# Reshaping a nanobody against Acinetobacter TusA

The target, a sulfurtransferase of the TusA family from Acinetobacter: MTDPNATFIEIDAIGKPCPMPLLMLKRAIKSAPAQQKFCLKASDPNSEIDILRYCQLQKRQCQMIKISEHELHYIIE

The starting nanobody: QVQLVESGGGLVQAEGSLRLSCLVSGDDFDDYYKGWYRQAPGKQREFVARITLFDNTRYADSVRGRFTISKDNSKKTLYLQMGSLQPEDTAVYYCRLEGWGSYWGQGTQVTVSS

This is the structural model for those sequences.
């Protein structure tokens, strides 16, 4: 059994246009414990600047990993 | 129910300026991408400008340097400052919100005379 704060919740925003990946992340962060970690999956590269900015404002570390041309993973701690 | 009401359109001479406003009611203004589009007679609606939740802006090449998009969250209002207007800018201008829902205004006419 893993600690809920030690696991990553997946947010599947593949195929969603801006600003939906950001809005889905914002909803998830607001409804979760303060230390909950996330993996946000998105396709639209135009989301990156706003996602990184939102993570900075929430004082969270965020790494973007490009899986393919249309699949980007944001690891949010 | 979200409603968008554009204003500020009108007739203006070439090289003149106009400021369009889009008042939003019925929902949270903050959580949307906000944009302006336009449609000239006989043409398809085209992108003009967009501002994100964090004030990142993007402009169509045809208006870059002449138009400025801005917003005022406290007034729930989106703006388009249009300068150095040319006859080719003549169109109906629409505001748009894109987020959990997608909404359009009914448009405001801008006519630029030579």
């Amino acid at each position: 059994m893993t600690d809920p704060n030690a696991t990553f919740i997946e947010i599947d925003a593949i195929g969603k246009p801006c600003p939906m990946p950001l809005l889905m992340l914002k909803r998830a962060i607001k409804s979760a414990p303060a230390q909950q970690k996330f993996c946000l999956k998105a396709s639209d590269p135009n989301s990156e600047i706003d996602i990184l900015r939102y993570c900075q404002l929430q004082k969270r570390q965020c790494q973007m990993i490009k899986i393919s041309e249309h699949e980007l993973h944001y690891i949010i701690e | 129910q979200v409603q968008l009401v554009e204003s500020g359109g009108g007739l203006v001479q070439a090289e003149g300026s106009l400021r369009l406003s889009c008042l939003v009611s019925g929902d949270d203004f903050d959580d949307y991408y906000k944009g302006w589009y336009r449609q000239a007679p006989g043409k398809q609606r085209e992108f003009v400008a967009r501002i994100t939740l964090f004030d990142n802006t993007r402009y169509a090449d045809s208006v870059r340097g002449r138009f400025t998009i801005s917003k005022d969250n406290s007034k729930k209002t989106l703006y388009l400052q249009m300068g150095s207007l040319q006859p080719e800018d003549t169109a109906v201008y629409y505001c748009r919100l894109e987020g959990w829902g997608s909404y359009w205004g009914q448009g405001t006419q801008v006519t630029v005379s030579s």

The site was largely helical. Target Met20, Leu22, Leu23 and Met24 offered hydrophobic surface between the loop residues Cys18 and Pro19 and the basic Lys26 and Arg27. A second stretch supplied Asn46, Ile49, Asp50, Arg53, Tyr54 and Leu57.

All structures and binding effects described here were computed, not measured. Each step made one swap in the baseline, the best nanobody up to that point. Residues are numbered sequentially along each chain, not by an antibody scheme.

## 1. Position 33

With isoleucine in place of Tyr33 in CDR1, the nanobody came out ahead in the prediction. Tyrosine had rested against target Cys18 and Pro19 and hydrogen-bonded to Asp50. Isoleucine gave up the bond but kept both other contacts, and binder Leu53 now reached Pro19 too. A compact aliphatic side chain seemed to suit this nonpolar loop. Ile33 joined the baseline.

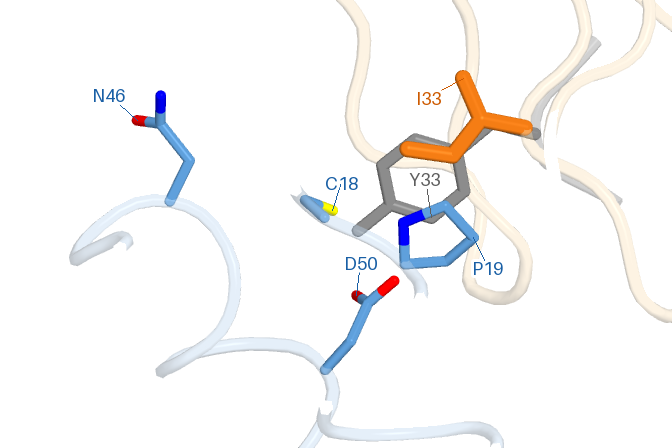
Isoleucine (orange) in place of Tyr33 (gray), with target Cys18, Pro19, Asn46 and Asp50 in blue. Here and below, any dashes link polar atoms that lie close in one sampled model; some don't hold up in repeat predictions, and the text doesn't count them.

## 2. Position 100

Aspartate in place of Trp100 in CDR3 sent computed binding sharply down. The indole had covered target Met20, Leu23, Met24 and Arg27, whereas the variant could not be placed reliably. A small, charged group was probably poor cover for this mostly hydrophobic patch, even with an arginine nearby.

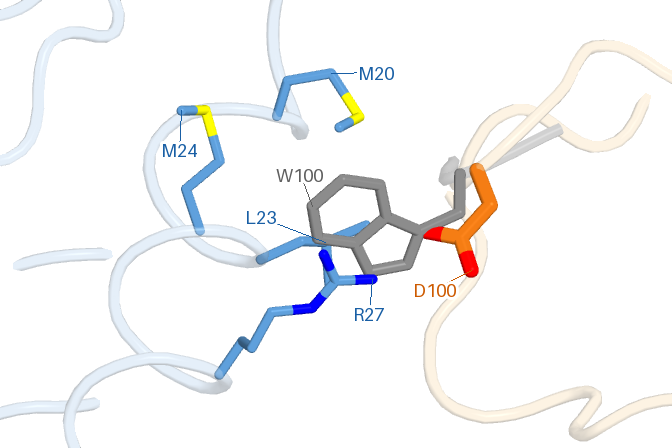
Aspartate in place of Trp100, overlaid on the baseline pose near target Met20, Leu23, Met24 and Arg27.

## 3. Position 99

Alanine in place of Gly99 in CDR3 ranked far lower. Glycine had only grazed target Pro19, Met20 and Leu23, yet one added methyl group left the binding mode uncertain. There may have been no room for a side chain, or the loop may have needed backbone angles that glycine adopts most easily.

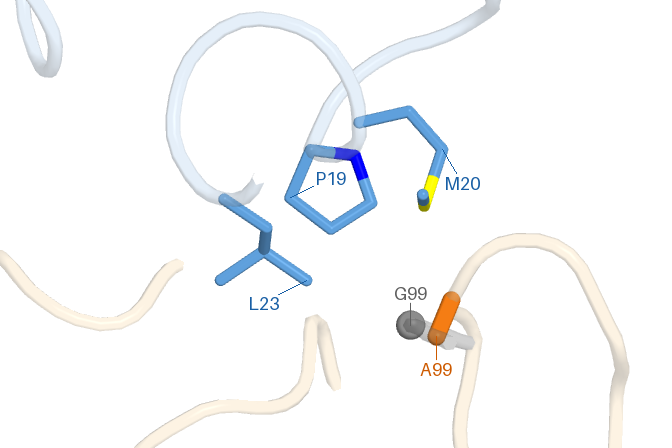
Alanine in place of Gly99, overlaid on the baseline pose near target Pro19, Met20 and Leu23.

## 4. Position 100

Isoleucine in place of Trp100 made the nanobody much less likely to bind, by the model, and no dependable complex emerged. Hydrophobicity alone was apparently insufficient: spanning the target from Met20 to Arg27 seemed to take the broad, flat indole.

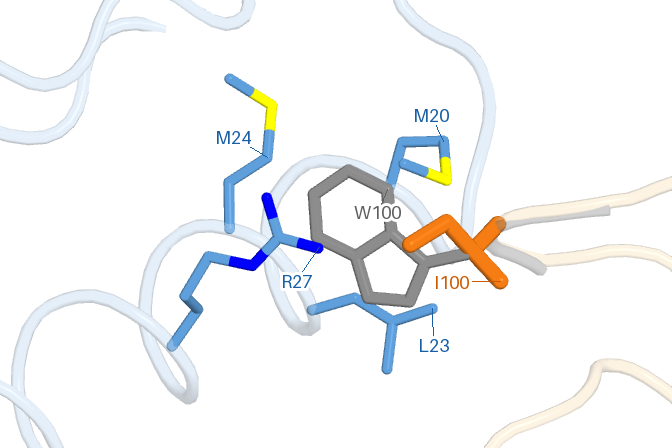
Isoleucine in place of Trp100, overlaid on the baseline pose near target Met20, Leu23, Met24 and Arg27.

## 5. Position 34

With leucine in place of Lys34 in CDR1, the design came out behind in the prediction. Neither residue touched the target consistently, so the contacts did not explain the loss. Lysine stayed.

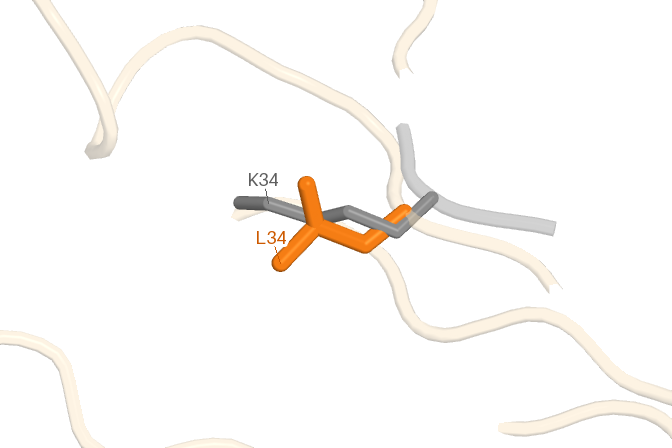
Leucine in place of Lys34, with no target residue close enough to be drawn.

## 6. Position 54

Computed binding went down with threonine in place of Phe54 in CDR2. The ring had lain against target Leu22, Asp50, Arg53, Tyr54 and Leu57. Threonine kept the middle three, adding a hydrogen bond to Asp50 and a backbone one to Arg53, but lost both leucines. Binder Thr52 and Leu53 gained contact with target Asp50 and Leu23, respectively. These additions apparently did not repay the lost hydrophobic burial.

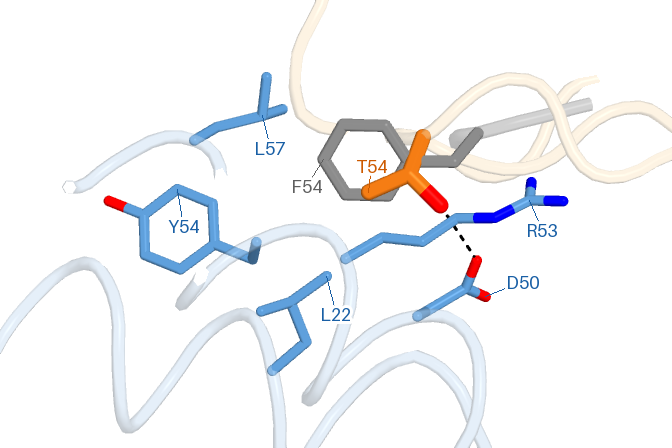
Threonine in place of Phe54, with target Leu22, Asp50, Arg53, Tyr54 and Leu57.

## 7. Position 54

Tyrosine in place of Phe54 ranked higher. It preserved all of phenylalanine's contacts, including target Leu22 and Leu57, and added a backbone hydrogen bond to Asp50. Elsewhere, binder Arg58 formed a hydrogen bond to target Asn46. The gain plausibly came from adding polar contacts while the six-membered ring stayed seated. The swap was carried forward alongside Ile33.

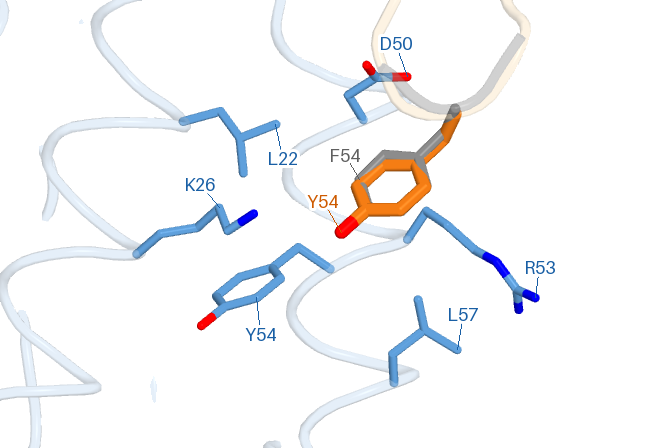
Tyrosine in place of Phe54, with target Leu22, Lys26, Asp50, Arg53, Tyr54 and Leu57.

## 8. Position 54

Histidine in place of the binder's Tyr54 fell far behind in the prediction. Tyrosine's contacts and its bond to target Asp50 gave way to an unresolved binding mode. Although aromatic, imidazole is smaller and more polar, and probably served target Leu22 and Leu57 poorly. The contacts did not show why the penalty exceeded threonine's.

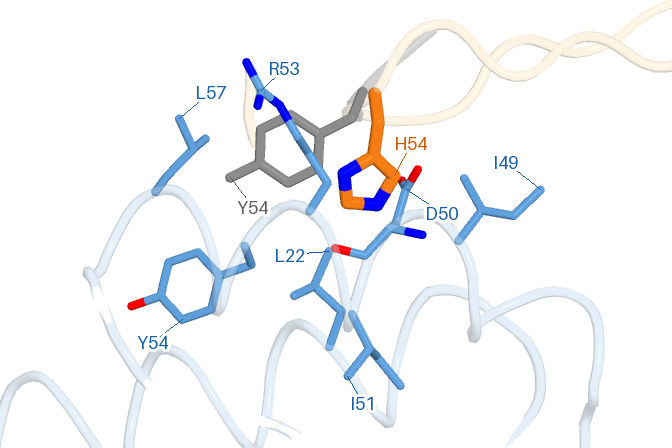
Histidine in place of binder Tyr54, overlaid on the baseline pose near target Leu22, Ile49, Asp50, Ile51, Arg53, Tyr54 and Leu57.

## 9. Position 58

Glutamate in place of Arg58 in CDR2 lowered computed binding steeply. Arginine had hydrogen-bonded to target Asn46, while the variant found no convincing position. Glutamate is shorter and cannot donate a hydrogen bond when ionized, and its charge may have been unwelcome on the side of the site bearing Asp50.

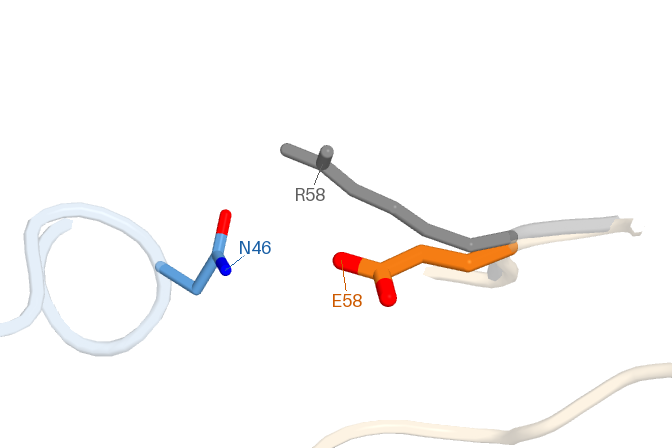
Glutamate in place of Arg58, overlaid on the baseline pose near target Asn46.

## 10. Position 33

By the model, leucine in place of Ile33 made the nanobody more likely to bind. Both isomers touched target Cys18 and Pro19, so the contacts alone did not account for the gain. Leucine branches one carbon farther from the backbone and may have fitted the loop more comfortably. The baseline now carried Leu33 and Tyr54.

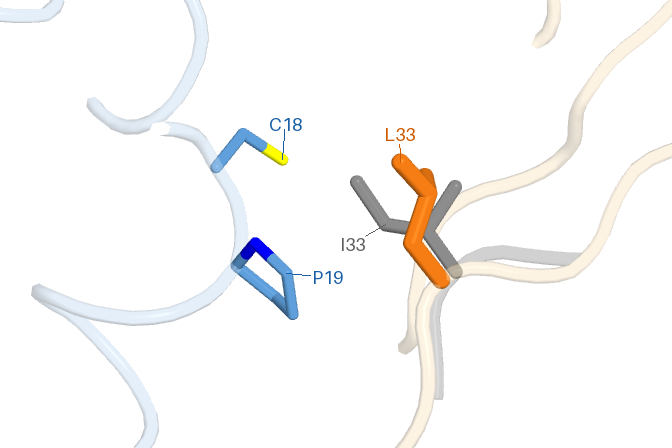
Leucine in place of Ile33, with target Cys18 and Pro19.

## 11. Position 31

Leucine in place of Asp31 in CDR1 ranked much lower. Aspartate had touched target Leu23 and formed a salt bridge with Lys26. Leucine might have suited the first partner but could not pair with the second, and the modelled complex became unreliable. The charge pair seemed to matter more than extra hydrophobic surface.

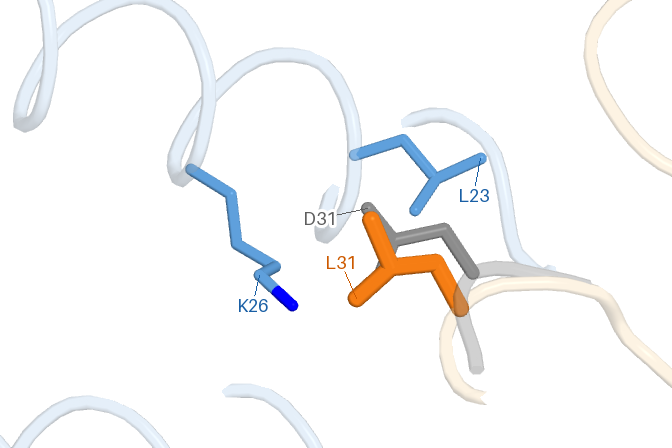
Leucine in place of Asp31, overlaid on the baseline pose near target Leu23 and Lys26.

## 12. Position 31

With lysine in place of Asp31, computed binding dropped heavily, and the model settled on no clear arrangement. The swap removed the salt-bridge partner of target Lys26 and presumably set like charges face to face. Together with the leucine result, this pointed to a need for negative charge here.

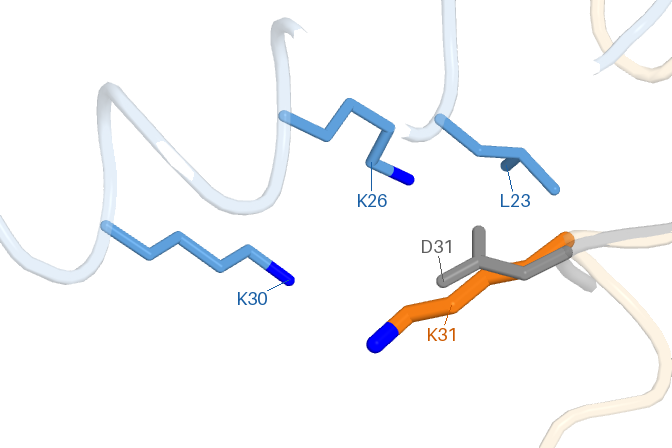
Lysine in place of Asp31, overlaid on the baseline pose near target Leu23, Lys26 and Lys30.

## 13. Position 99

Tryptophan in place of Gly99 came out far behind in the prediction, with no trustworthy placement. Glycine's faint contact with target Pro19, Met20 and Leu23 evidently did not signal a cavity waiting to be filled. As with alanine, crowding or backbone strain was a likely cause.

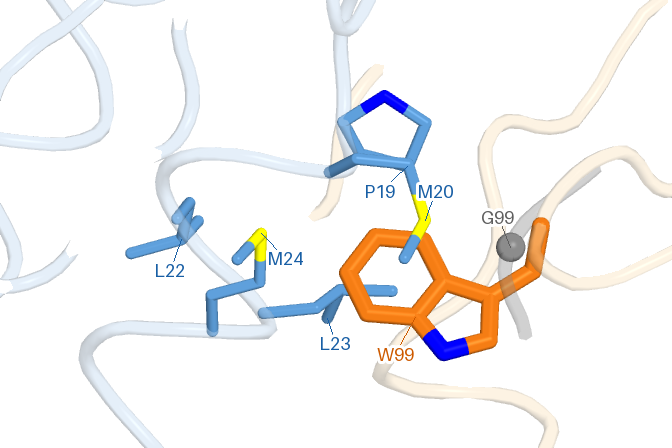
Tryptophan in place of Gly99, overlaid on the baseline pose near target Pro19, Met20, Leu22, Leu23 and Met24.

## 14. Position 52

The design ranked far lower with tyrosine in place of Thr52 in CDR2. Threonine had hydrogen-bonded to target Asp50. The bulkier tyrosine lost that bond and leaned against Cys18 and Asn46 instead. Its hydroxyl probably lay too far from the backbone to do threonine's job.

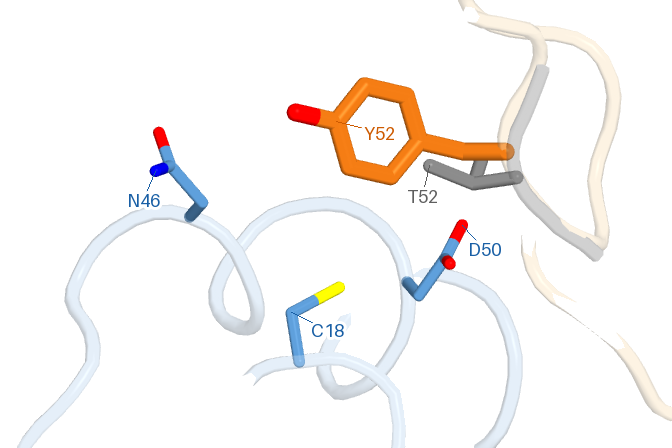
Tyrosine in place of Thr52, with target Cys18, Asn46 and Asp50.

## 15. Position 52

Asparagine in place of Thr52 left the nanobody far less likely to bind, by the model, and its position on the target was in doubt. An amide can also donate a hydrogen bond, so the interaction with target Asp50 seemed to depend on the exact reach and geometry of threonine's hydroxyl.

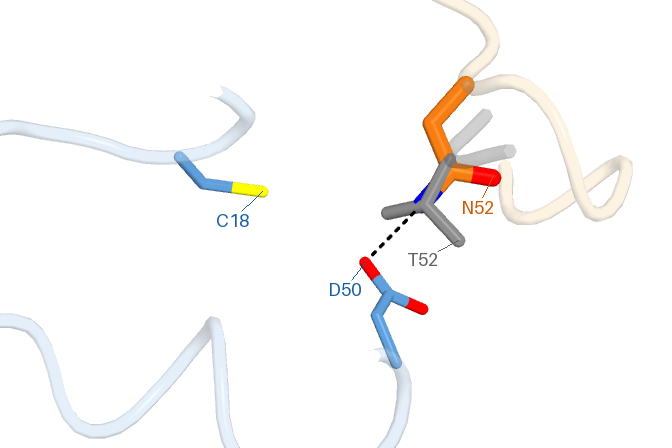
Asparagine in place of Thr52, with target Cys18 and Asp50.

## 16. Position 99

Arginine in place of Gly99 cut computed binding severely. Where glycine had brushed target Pro19, Met20 and Leu23, arginine pressed against Leu23, and the neighboring binder Trp100 lost its hold on Leu23, Met24 and Arg27. This suggested a cost that alanine and tryptophan may have shared: a side chain at position 99 could unseat the indole next door.

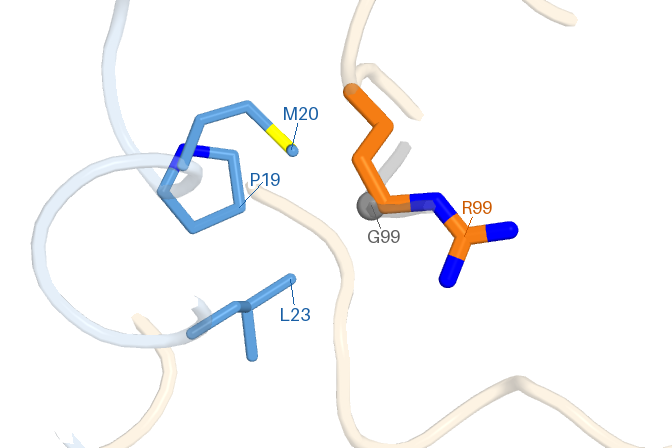
Arginine in place of Gly99, with target Pro19, Met20 and Leu23.

## The resulting design

The best design was the baseline from step 10: QVQLVESGGGLVQAEGSLRLSCLVSGDDFDDYLKGWYRQAPGKQREFVARITLYDNTRYADSVRGRFTISKDNSKKTLYLQMGSLQPEDTAVYYCRLEGWGSYWGQGTQVTVSS

With leucine in place of Tyr33 and tyrosine in place of Phe54, it ranked far above the starting nanobody, and its interface was predicted with confidence.

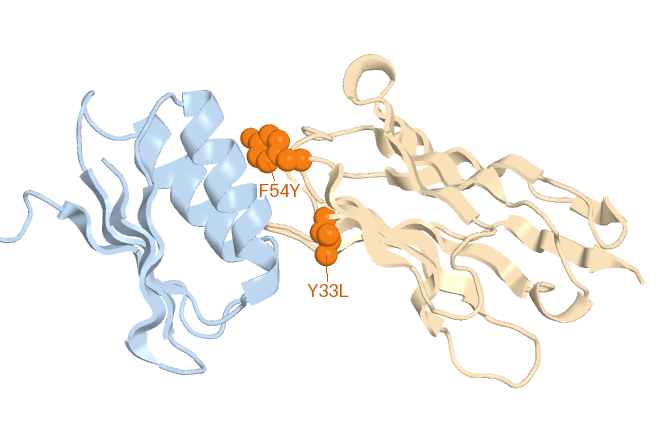
The final complex, with the target pale blue, the nanobody pale orange and the side chains that differ from the start as orange spheres.

## What the target wants from a binder

The predictions favored cover for three nonpolar areas. Binder Trp100 spread over target Met20, Leu23, Met24 and Arg27. A six-membered ring at binder position 54, with tyrosine the best tried, reached from target Leu22 to Leu57. An aliphatic residue at position 33, preferably leucine, met target Cys18 and Pro19.

They also favored precise polar partners: binder Asp31 for target Lys26, Thr52 for Asp50 and Arg58 for Asn46. In the final model, binder Leu53 touched target Pro19 and Leu22 and made a backbone hydrogen bond to Asp50, while Asn56 lay against Ile49, but neither position was varied.

The predictions argued against shrinking the aromatic residues at binder positions 54 and 100, removing the charge at 31, reversing it at 31 or 58, and enlarging Thr52. They favored keeping Lys34, for reasons the interface did not reveal, and leaving Gly99 without a side chain.